CysO is a small sulfur carrier protein involved in bacterial cysteine synthesis. The site targeted here spanned a face of its beta sheet, a proline-rich stretch near its N-terminus and its C-terminal tail.

Target sequence: MPLVRIPTPLRPHAGGSDRCEASGTTVGEVLADLGSSHPALKDRLFDGDDLRRFVNVYVNNEDIRYLDDLATPVAEKDEVSIIPAVAGG

Starting minibinder, 89 residues: GKPFRIYIAPPGEKDKKEVVEVGSREQLIELLKKLKKITDDPIELFYYFLTILMALEDEGISDEDILREFKKQGFDVEKIEDFIKEFLQ

Co-folded model of the target and the binder:
Amino acid sequence: MPLVRIPTPLRPHAGGSDRCEASGTTVGEVLADLGSSHPALKDRLFDGDDLRRFVNVYVNNEDIRYLDDLATPVAEKDEVSIIPAVAGG
Amino acid sequence: GKPFRIYIAPPGEKDKKEVVEVGSREQLIELLKKLKKITDDPIELFYYFLTILMALEDEGISDEDILREFKKQGFDVEKIEDFIKEFLQ
Repeated sequence: MPLVRIPTPLRPHAGGSDRCEASGTTVGEVLADLGSSHPALKDRLFDGDDLRRFVNVYVNNEDIRYLDDLATPVAEKDEVSIIPAVAGG
Repeated sequence: GKPFRIYIAPPGEKDKKEVVEVGSREQLIELLKKLKKITDDPIELFYYFLTILMALEDEGISDEDILREFKKQGFDVEKIEDFIKEFLQ
């Protein structure tokens, strides 16, 4: 299963973990699965069912904005890093 | 791990984007010197701070070390520190 890297400020919402396993073959699927397993984290990352506009994501060392965004493929050995936003709400 | 590929661009000038690889303290210093010439927007600086934090986590470089480097390069870190406090609540 791919690992989702949780930045320090979000770890209280992930039970203190720095990495969480999540299922999926795209970034969008992986993050949706993560949110299902961690409701407190979901509230910080999602507005309803949509990822908050200013949250960014890396797959390994690459920024998904320069790949296929939420449709970016995720392999089982990949790491997905979450960069949350504070943009005025 | 591979160095993160961090994209920087002047606010509102995405077509002038540049990529900087960050995986060491030396590369952090190089990124911040370039970033100092591009923006002082605290929301953007906080985004870069979190991205750098994720990029350097496995290198044993702490958030305090990263903030210290921001200060050494002449950034006003007060709002970044405020965002960190608000984010942890």

The binder's first strand lay beside target N61 and E62, its second helix crossed target R5 and I83, and its fourth helix met target P9 and V86. All structures and outcomes here reflect a prediction model's reading of the interface, not laboratory measurements. In each round, a script edited the parent sequence, meaning the best design so far, and only improvements were carried forward.

## Round 1: position 57

Changing E to H at position 57 made the modelled interface deteriorate sharply. From the second helix, binder E57 had formed salt bridges with target R5 and R11, despite nearby target D18. Losing its negative charge may have mattered, but the variant could not be placed reliably.

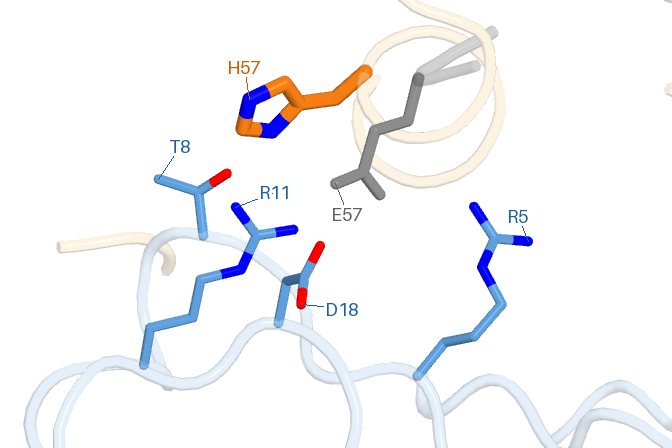
E to H at position 57, overlaid on the parent pose near target R5, R11 and D18, with the old side chain gray, the new one orange and target residues blue. Each close-up shows one of several predicted models, with close polar atoms joined by dashes; the description keeps to bonds found in a majority of the models.

## Round 2: positions 4 and 5

F to Y at position 4 and R to H at position 5 left the modelled interface about level. On the first strand, binder Y4 kept its packing and added hydrogen bonds to target R5 and S81. Binder H5 retained the backbone bonds but traded a salt bridge with target E62 for a hydrogen bond. Gains and losses may have cancelled.

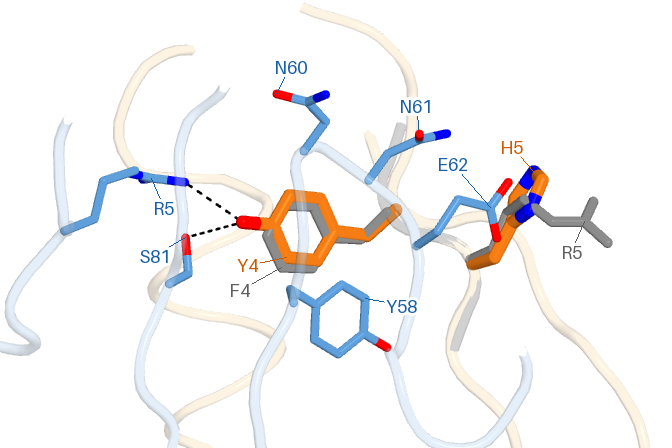
F to Y at position 4 and R to H at position 5, beside target R5, Y58, E62 and S81.

## Round 3: positions 57 and 87

With E to L at position 57 and F to L at position 87, the modelled interface deteriorated severely. The edits removed the acid facing target R5 and R11 and the ring resting against target P9, L10, P84 and V86. No trustworthy arrangement emerged, and either loss could have contributed.

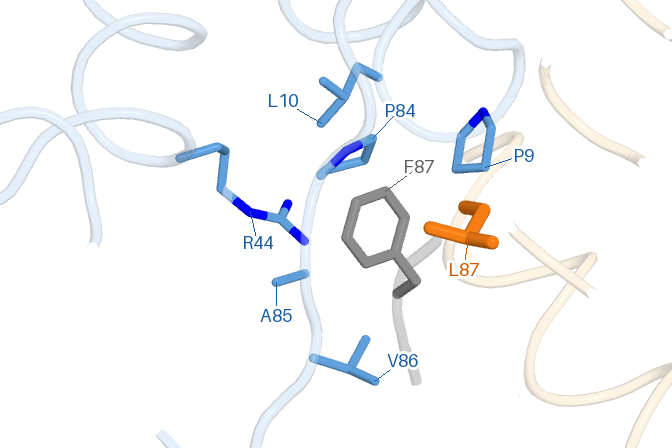
F to L at position 87, overlaid on the parent pose near target P9, P84 and V86.

## Round 4: position 17

Swapping K to R at position 17 made little difference to the modelled interface. Both long, positive side chains leaned on target Y66 from a binder loop, so they appeared interchangeable.

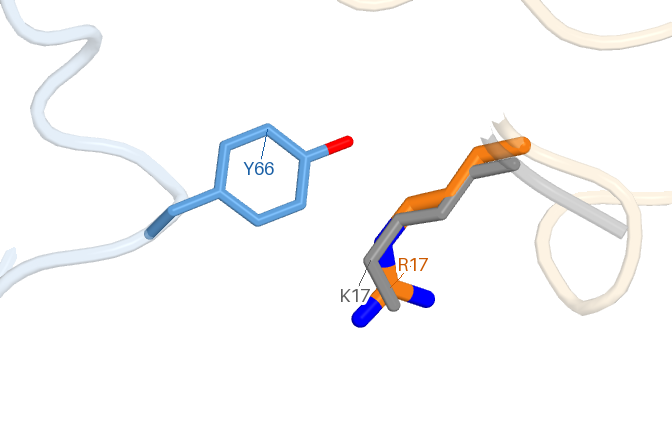
K to R at position 17, beside target Y66.

## Round 5: positions 7 and 88

After Y to A at position 7 and L to I at position 88, the modelled interface deteriorated. Binder A7 still reached target Y66 but lost target D63, while binder I88 stayed against target P9. Backbone bonds around the first strand also changed, hinting at the missing ring, though neither edit was isolated.

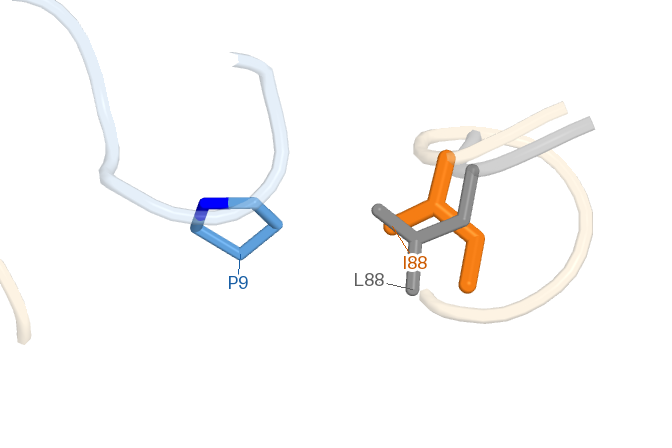
L to I at position 88, beside target P9.

## Round 6: positions 47 and 87

Y to L at position 47 came with F to E at position 87, and the modelled interface deteriorated greatly. Binder Y47, on the second helix, had hydrogen-bonded to target N56 and R65 and covered target I83. Leucine, lacking a hydroxyl, only grazed the surface. Binder E87 found a salt bridge with target R44 but gave up phenylalanine's nonpolar contacts.

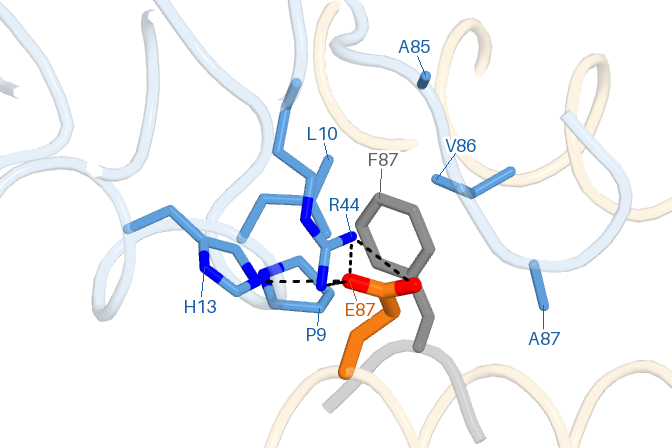
F to E at position 87, among target P9, R44 and V86.

## Round 7: positions 47 and 54

Pairing Y to V at position 47 with M to Y at position 54 caused the modelled interface to deteriorate. Binder V47 lost the hydrogen bonds and scarcely reached the target. Binder Y54 extended methionine's packing to target I6 and I82 and bonded to the target backbone. The shortened side chain at 47 seemed the likelier liability.

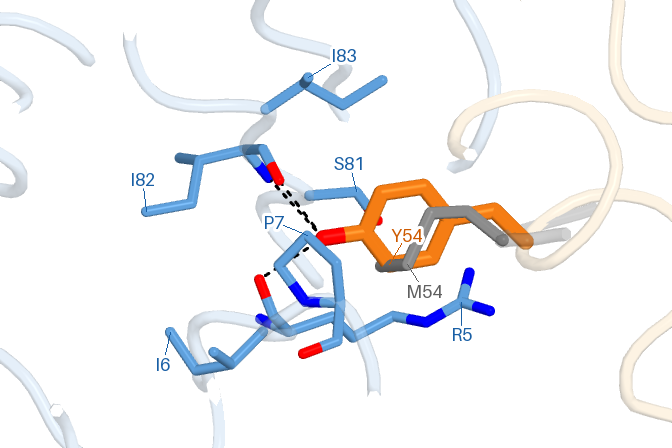
M to Y at position 54, against target R5, I6, I82 and I83.

## Round 8: position 88

With L to M at position 88, the modelled interface improved. At the end of the fourth helix, leucine had touched only target P9. Methionine kept that contact, reached target P12 and gained a backbone-to-backbone hydrogen bond with target P9. Its longer, flexible chain probably fitted the proline rings better. This variant became the parent sequence.

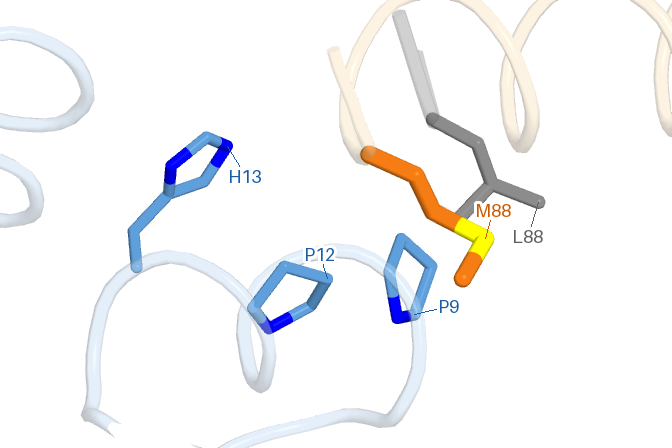
L to M at position 88, beside target P9, P12 and H13.

## Round 9: position 43

Changing I to F at position 43 made the modelled interface deteriorate. This second-helix residue stayed on target V86 but exchanged target G89 for A87 and G88. The ring may have suited the tail less well, though the contacts offered no clear cause.

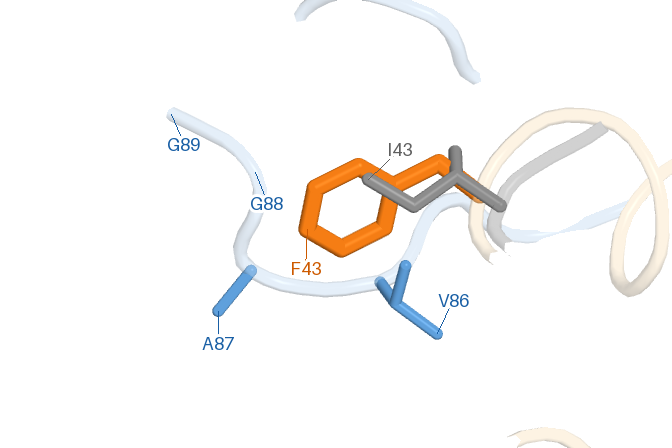
I to F at position 43, along target V86 through G89.

## Round 10: position 47

Y to R at position 47 brought a steep deterioration in the modelled interface. Tyrosine had lain against target N56 and I83 and hydrogen-bonded to target R65, whereas arginine met target F54 and V86 instead. Like leucine and valine earlier, it failed to reproduce those polar contacts, suggesting that this spot suited a ring tipped with a hydroxyl.

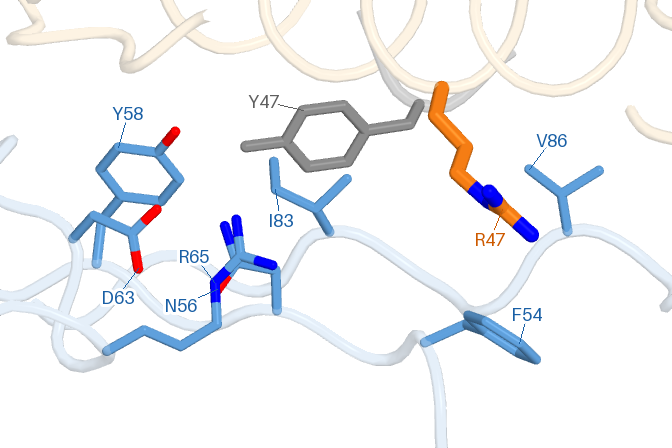
Y to R at position 47, among target F54, N56, R65 and I83.

## Round 11: positions 2 and 17

Following K to F at position 2 and K to F at position 17, the modelled interface deteriorated badly. These loop lysines had touched target N61 and Y66, respectively. Nonpolar rings may have been poor substitutes for flexible, charged chains, but the binder's placement was too uncertain to tell.

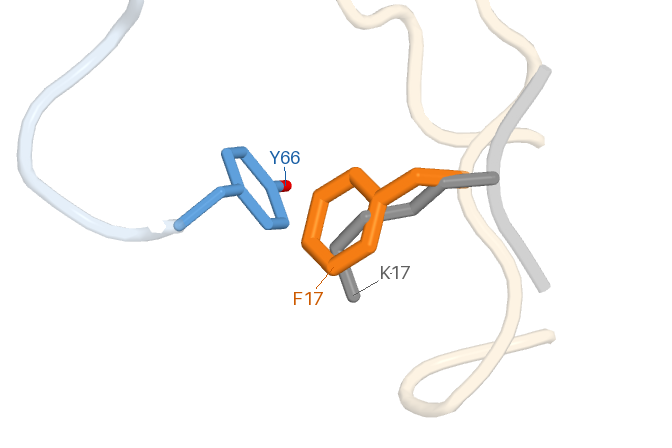
K to F at position 17, overlaid on the parent pose beside target Y66.

## Round 12: positions 87 and 88

When F to E at position 87 joined M to L at position 88, the modelled interface deteriorated. Binder E87 paired with target R44 and bonded to the backbone of target A87, but left target P9 and P84. Binder L88 surrendered target P12 and the backbone bond from round 8. The new polar contacts apparently could not compensate.

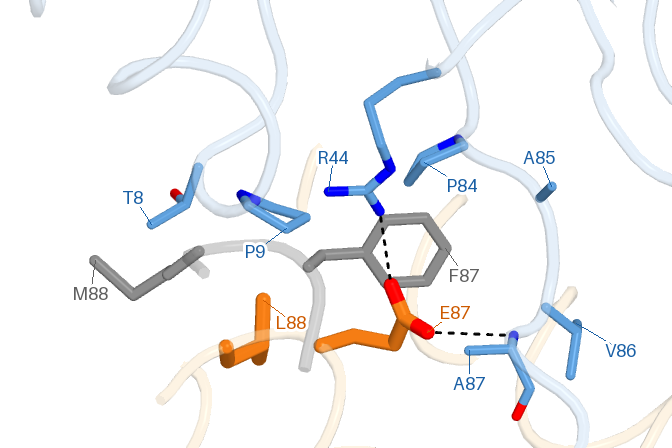
F to E at position 87 and M to L at position 88, near target P9, R44 and A87.

## Round 13: position 54

On its own, M to Y at position 54 left the modelled interface essentially unchanged. Tyrosine added hydrogen bonds to the backbone of target R5 and I82, perhaps offset by rearranged salt bridges at binder E57 and D58. This pointed to valine as the problem in round 7, although the parent sequence had since changed.

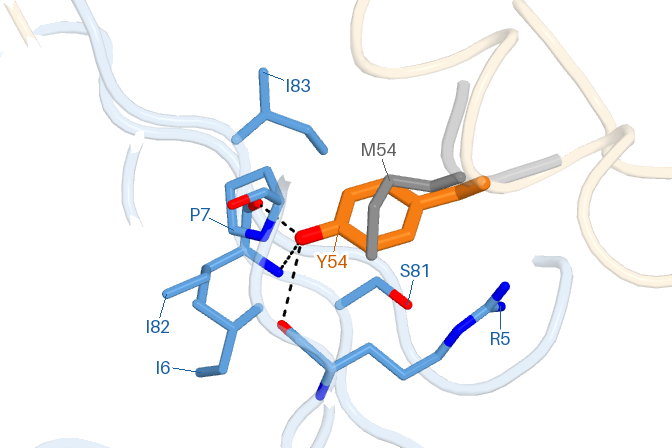
M to Y at position 54, beside target R5, P7, S81 and I82.

## Round 14: positions 5 and 88

R to L at position 5, together with M to L at position 88, led the modelled interface to deteriorate. Binder L5 kept the strand's backbone bonds but had no charge to pair with target E62. Binder L88 lost the backbone bond to target P9. Because this also undid an earlier gain, the arginine's own value remained unclear.

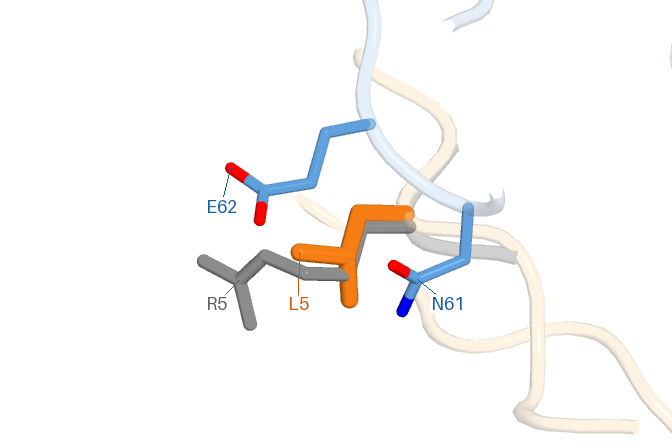
R to L at position 5, beside target N61 and E62.

## Round 15: positions 2 and 50

The edits were K to Y at position 2 and L to F at position 50, and the modelled interface deteriorated drastically. Binder K2 had touched target N61, while binder L50 had nestled among target P9, I83 and P84. A ring might have crowded that space, but there was no dependable structure to check.

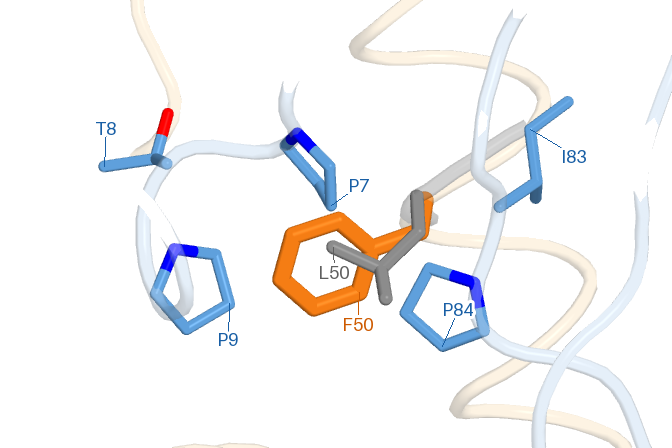
L to F at position 50, overlaid on the parent pose near target P9, I83 and P84.

## Round 16: positions 4 and 7

With F to A at position 4 and Y to K at position 7, the modelled interface deteriorated sharply. Binder F4 had rested on target Y58 and N61, and binder Y7 on target D63 and Y66. Stripping both rings plausibly left the strand unsupported, although the prediction settled on no convincing placement.

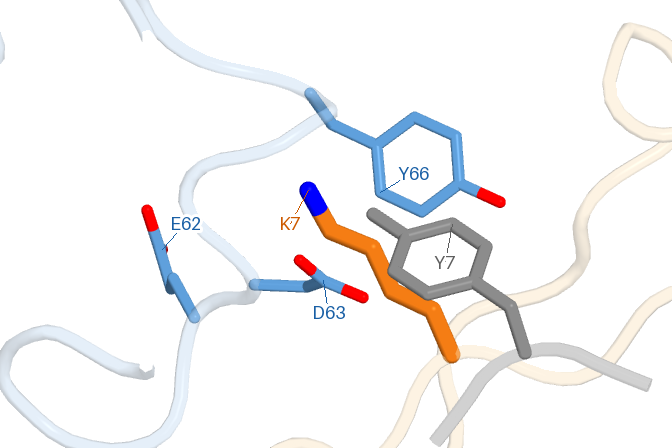
Y to K at position 7, overlaid on the parent pose near target E62, D63 and Y66.

## Round 17: positions 17 and 53

Combining K to R at position 17 with L to E at position 53 improved the modelled interface. On the second helix, binder L53 had merely brushed target T8. Glutamate packed against target P7 and T8, hydrogen-bonded to that threonine's side chain and backbone, and formed a salt bridge with target R11, though binder E57 lost its bridge to target R5.

Binder R17 simply stayed on target Y66, an edit that had been neutral in round 4. The gain therefore probably came from placing an acid among hydrogen bond donors and a positive charge. Both edits entered the parent sequence.

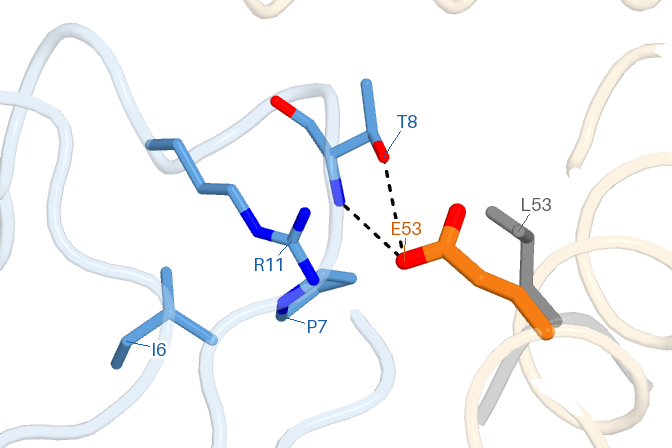
L to E at position 53, beside target P7, T8 and R11.

## Round 18: position 7

After Y to F at position 7, the modelled interface held steady. The ring stayed against target Y66 while contact with target D63 disappeared, suggesting that neither that contact nor the hydroxyl mattered much. The parent sequence kept its tyrosine.

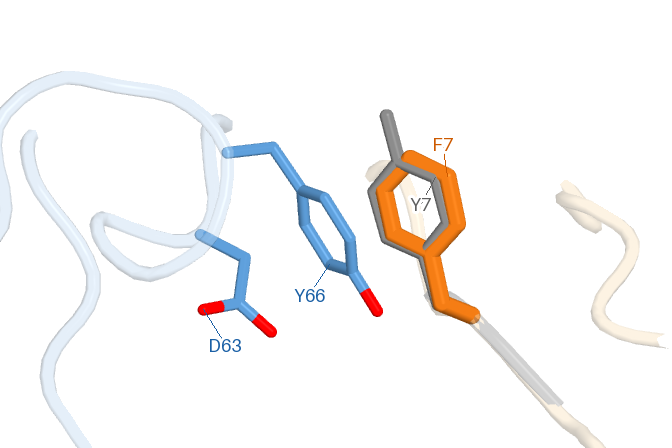
Y to F at position 7, beside target D63 and Y66.

## Round 19: positions 54 and 87

M to N at position 54 and F to E at position 87 made the modelled interface deteriorate severely. The binder shifted, leaving its N54 on target I83 instead of R5, P7 and S81, and its E87 on target F54, away from the prolines. Making both hydrophobic residues polar probably removed packing that had held it in place.

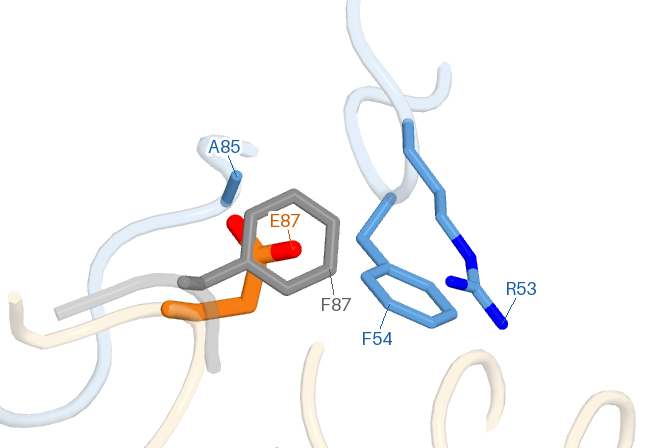
F to E at position 87, with the old binder overlaid on the new pose near target R53, F54 and A85.

## What the target wants

The best design came from round 17 and carried K to R at position 17, L to E at position 53 and L to M at position 88. Its modelled interface was confidently predicted and had improved greatly over the start.

Final sequence: GKPFRIYIAPPGEKDKREVVEVGSREQLIELLKKLKKITDDPIELFYYFLTIEMALEDEGISDEDILREFKKQGFDVEKIEDFIKEFMQ

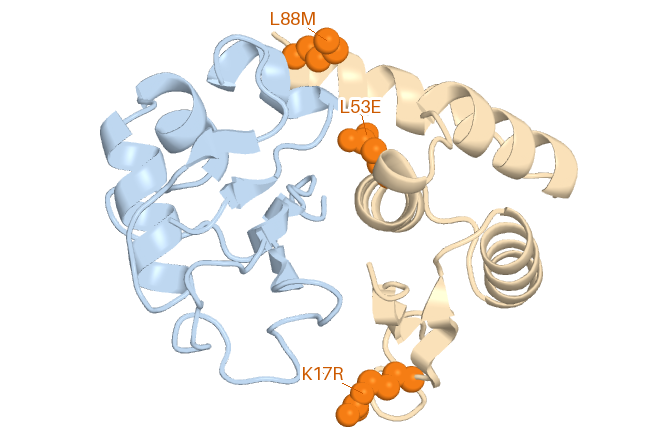
The final complex, with the target pale blue, the binder pale orange and side chains that differ from the start as orange spheres.

On the binder's second helix, the predictions favored tyrosine at 47 for target N56, R65 and I83, and glutamates at 53 and 57 near target T8 and R11. They preferred isoleucine to phenylalanine at 43, accepted methionine or tyrosine at 54 and, less certainly, supported leucine at 50. On the fourth helix, they favored phenylalanine at 87 and methionine at 88 against the target's prolines. Paired edits suggested keeping rings at binder positions 4 and 7, with a polar partner for target E62 at 5.

The predictions argued against replacing binder Y47 with an aliphatic or positive residue, or removing the acid at 57. Rings at binder position 2 and glutamate at 87 also fared poorly, though only ever alongside other edits. Overall, they favored adding polar contacts where existing packing was sparse, while keeping the target's nonpolar patches covered.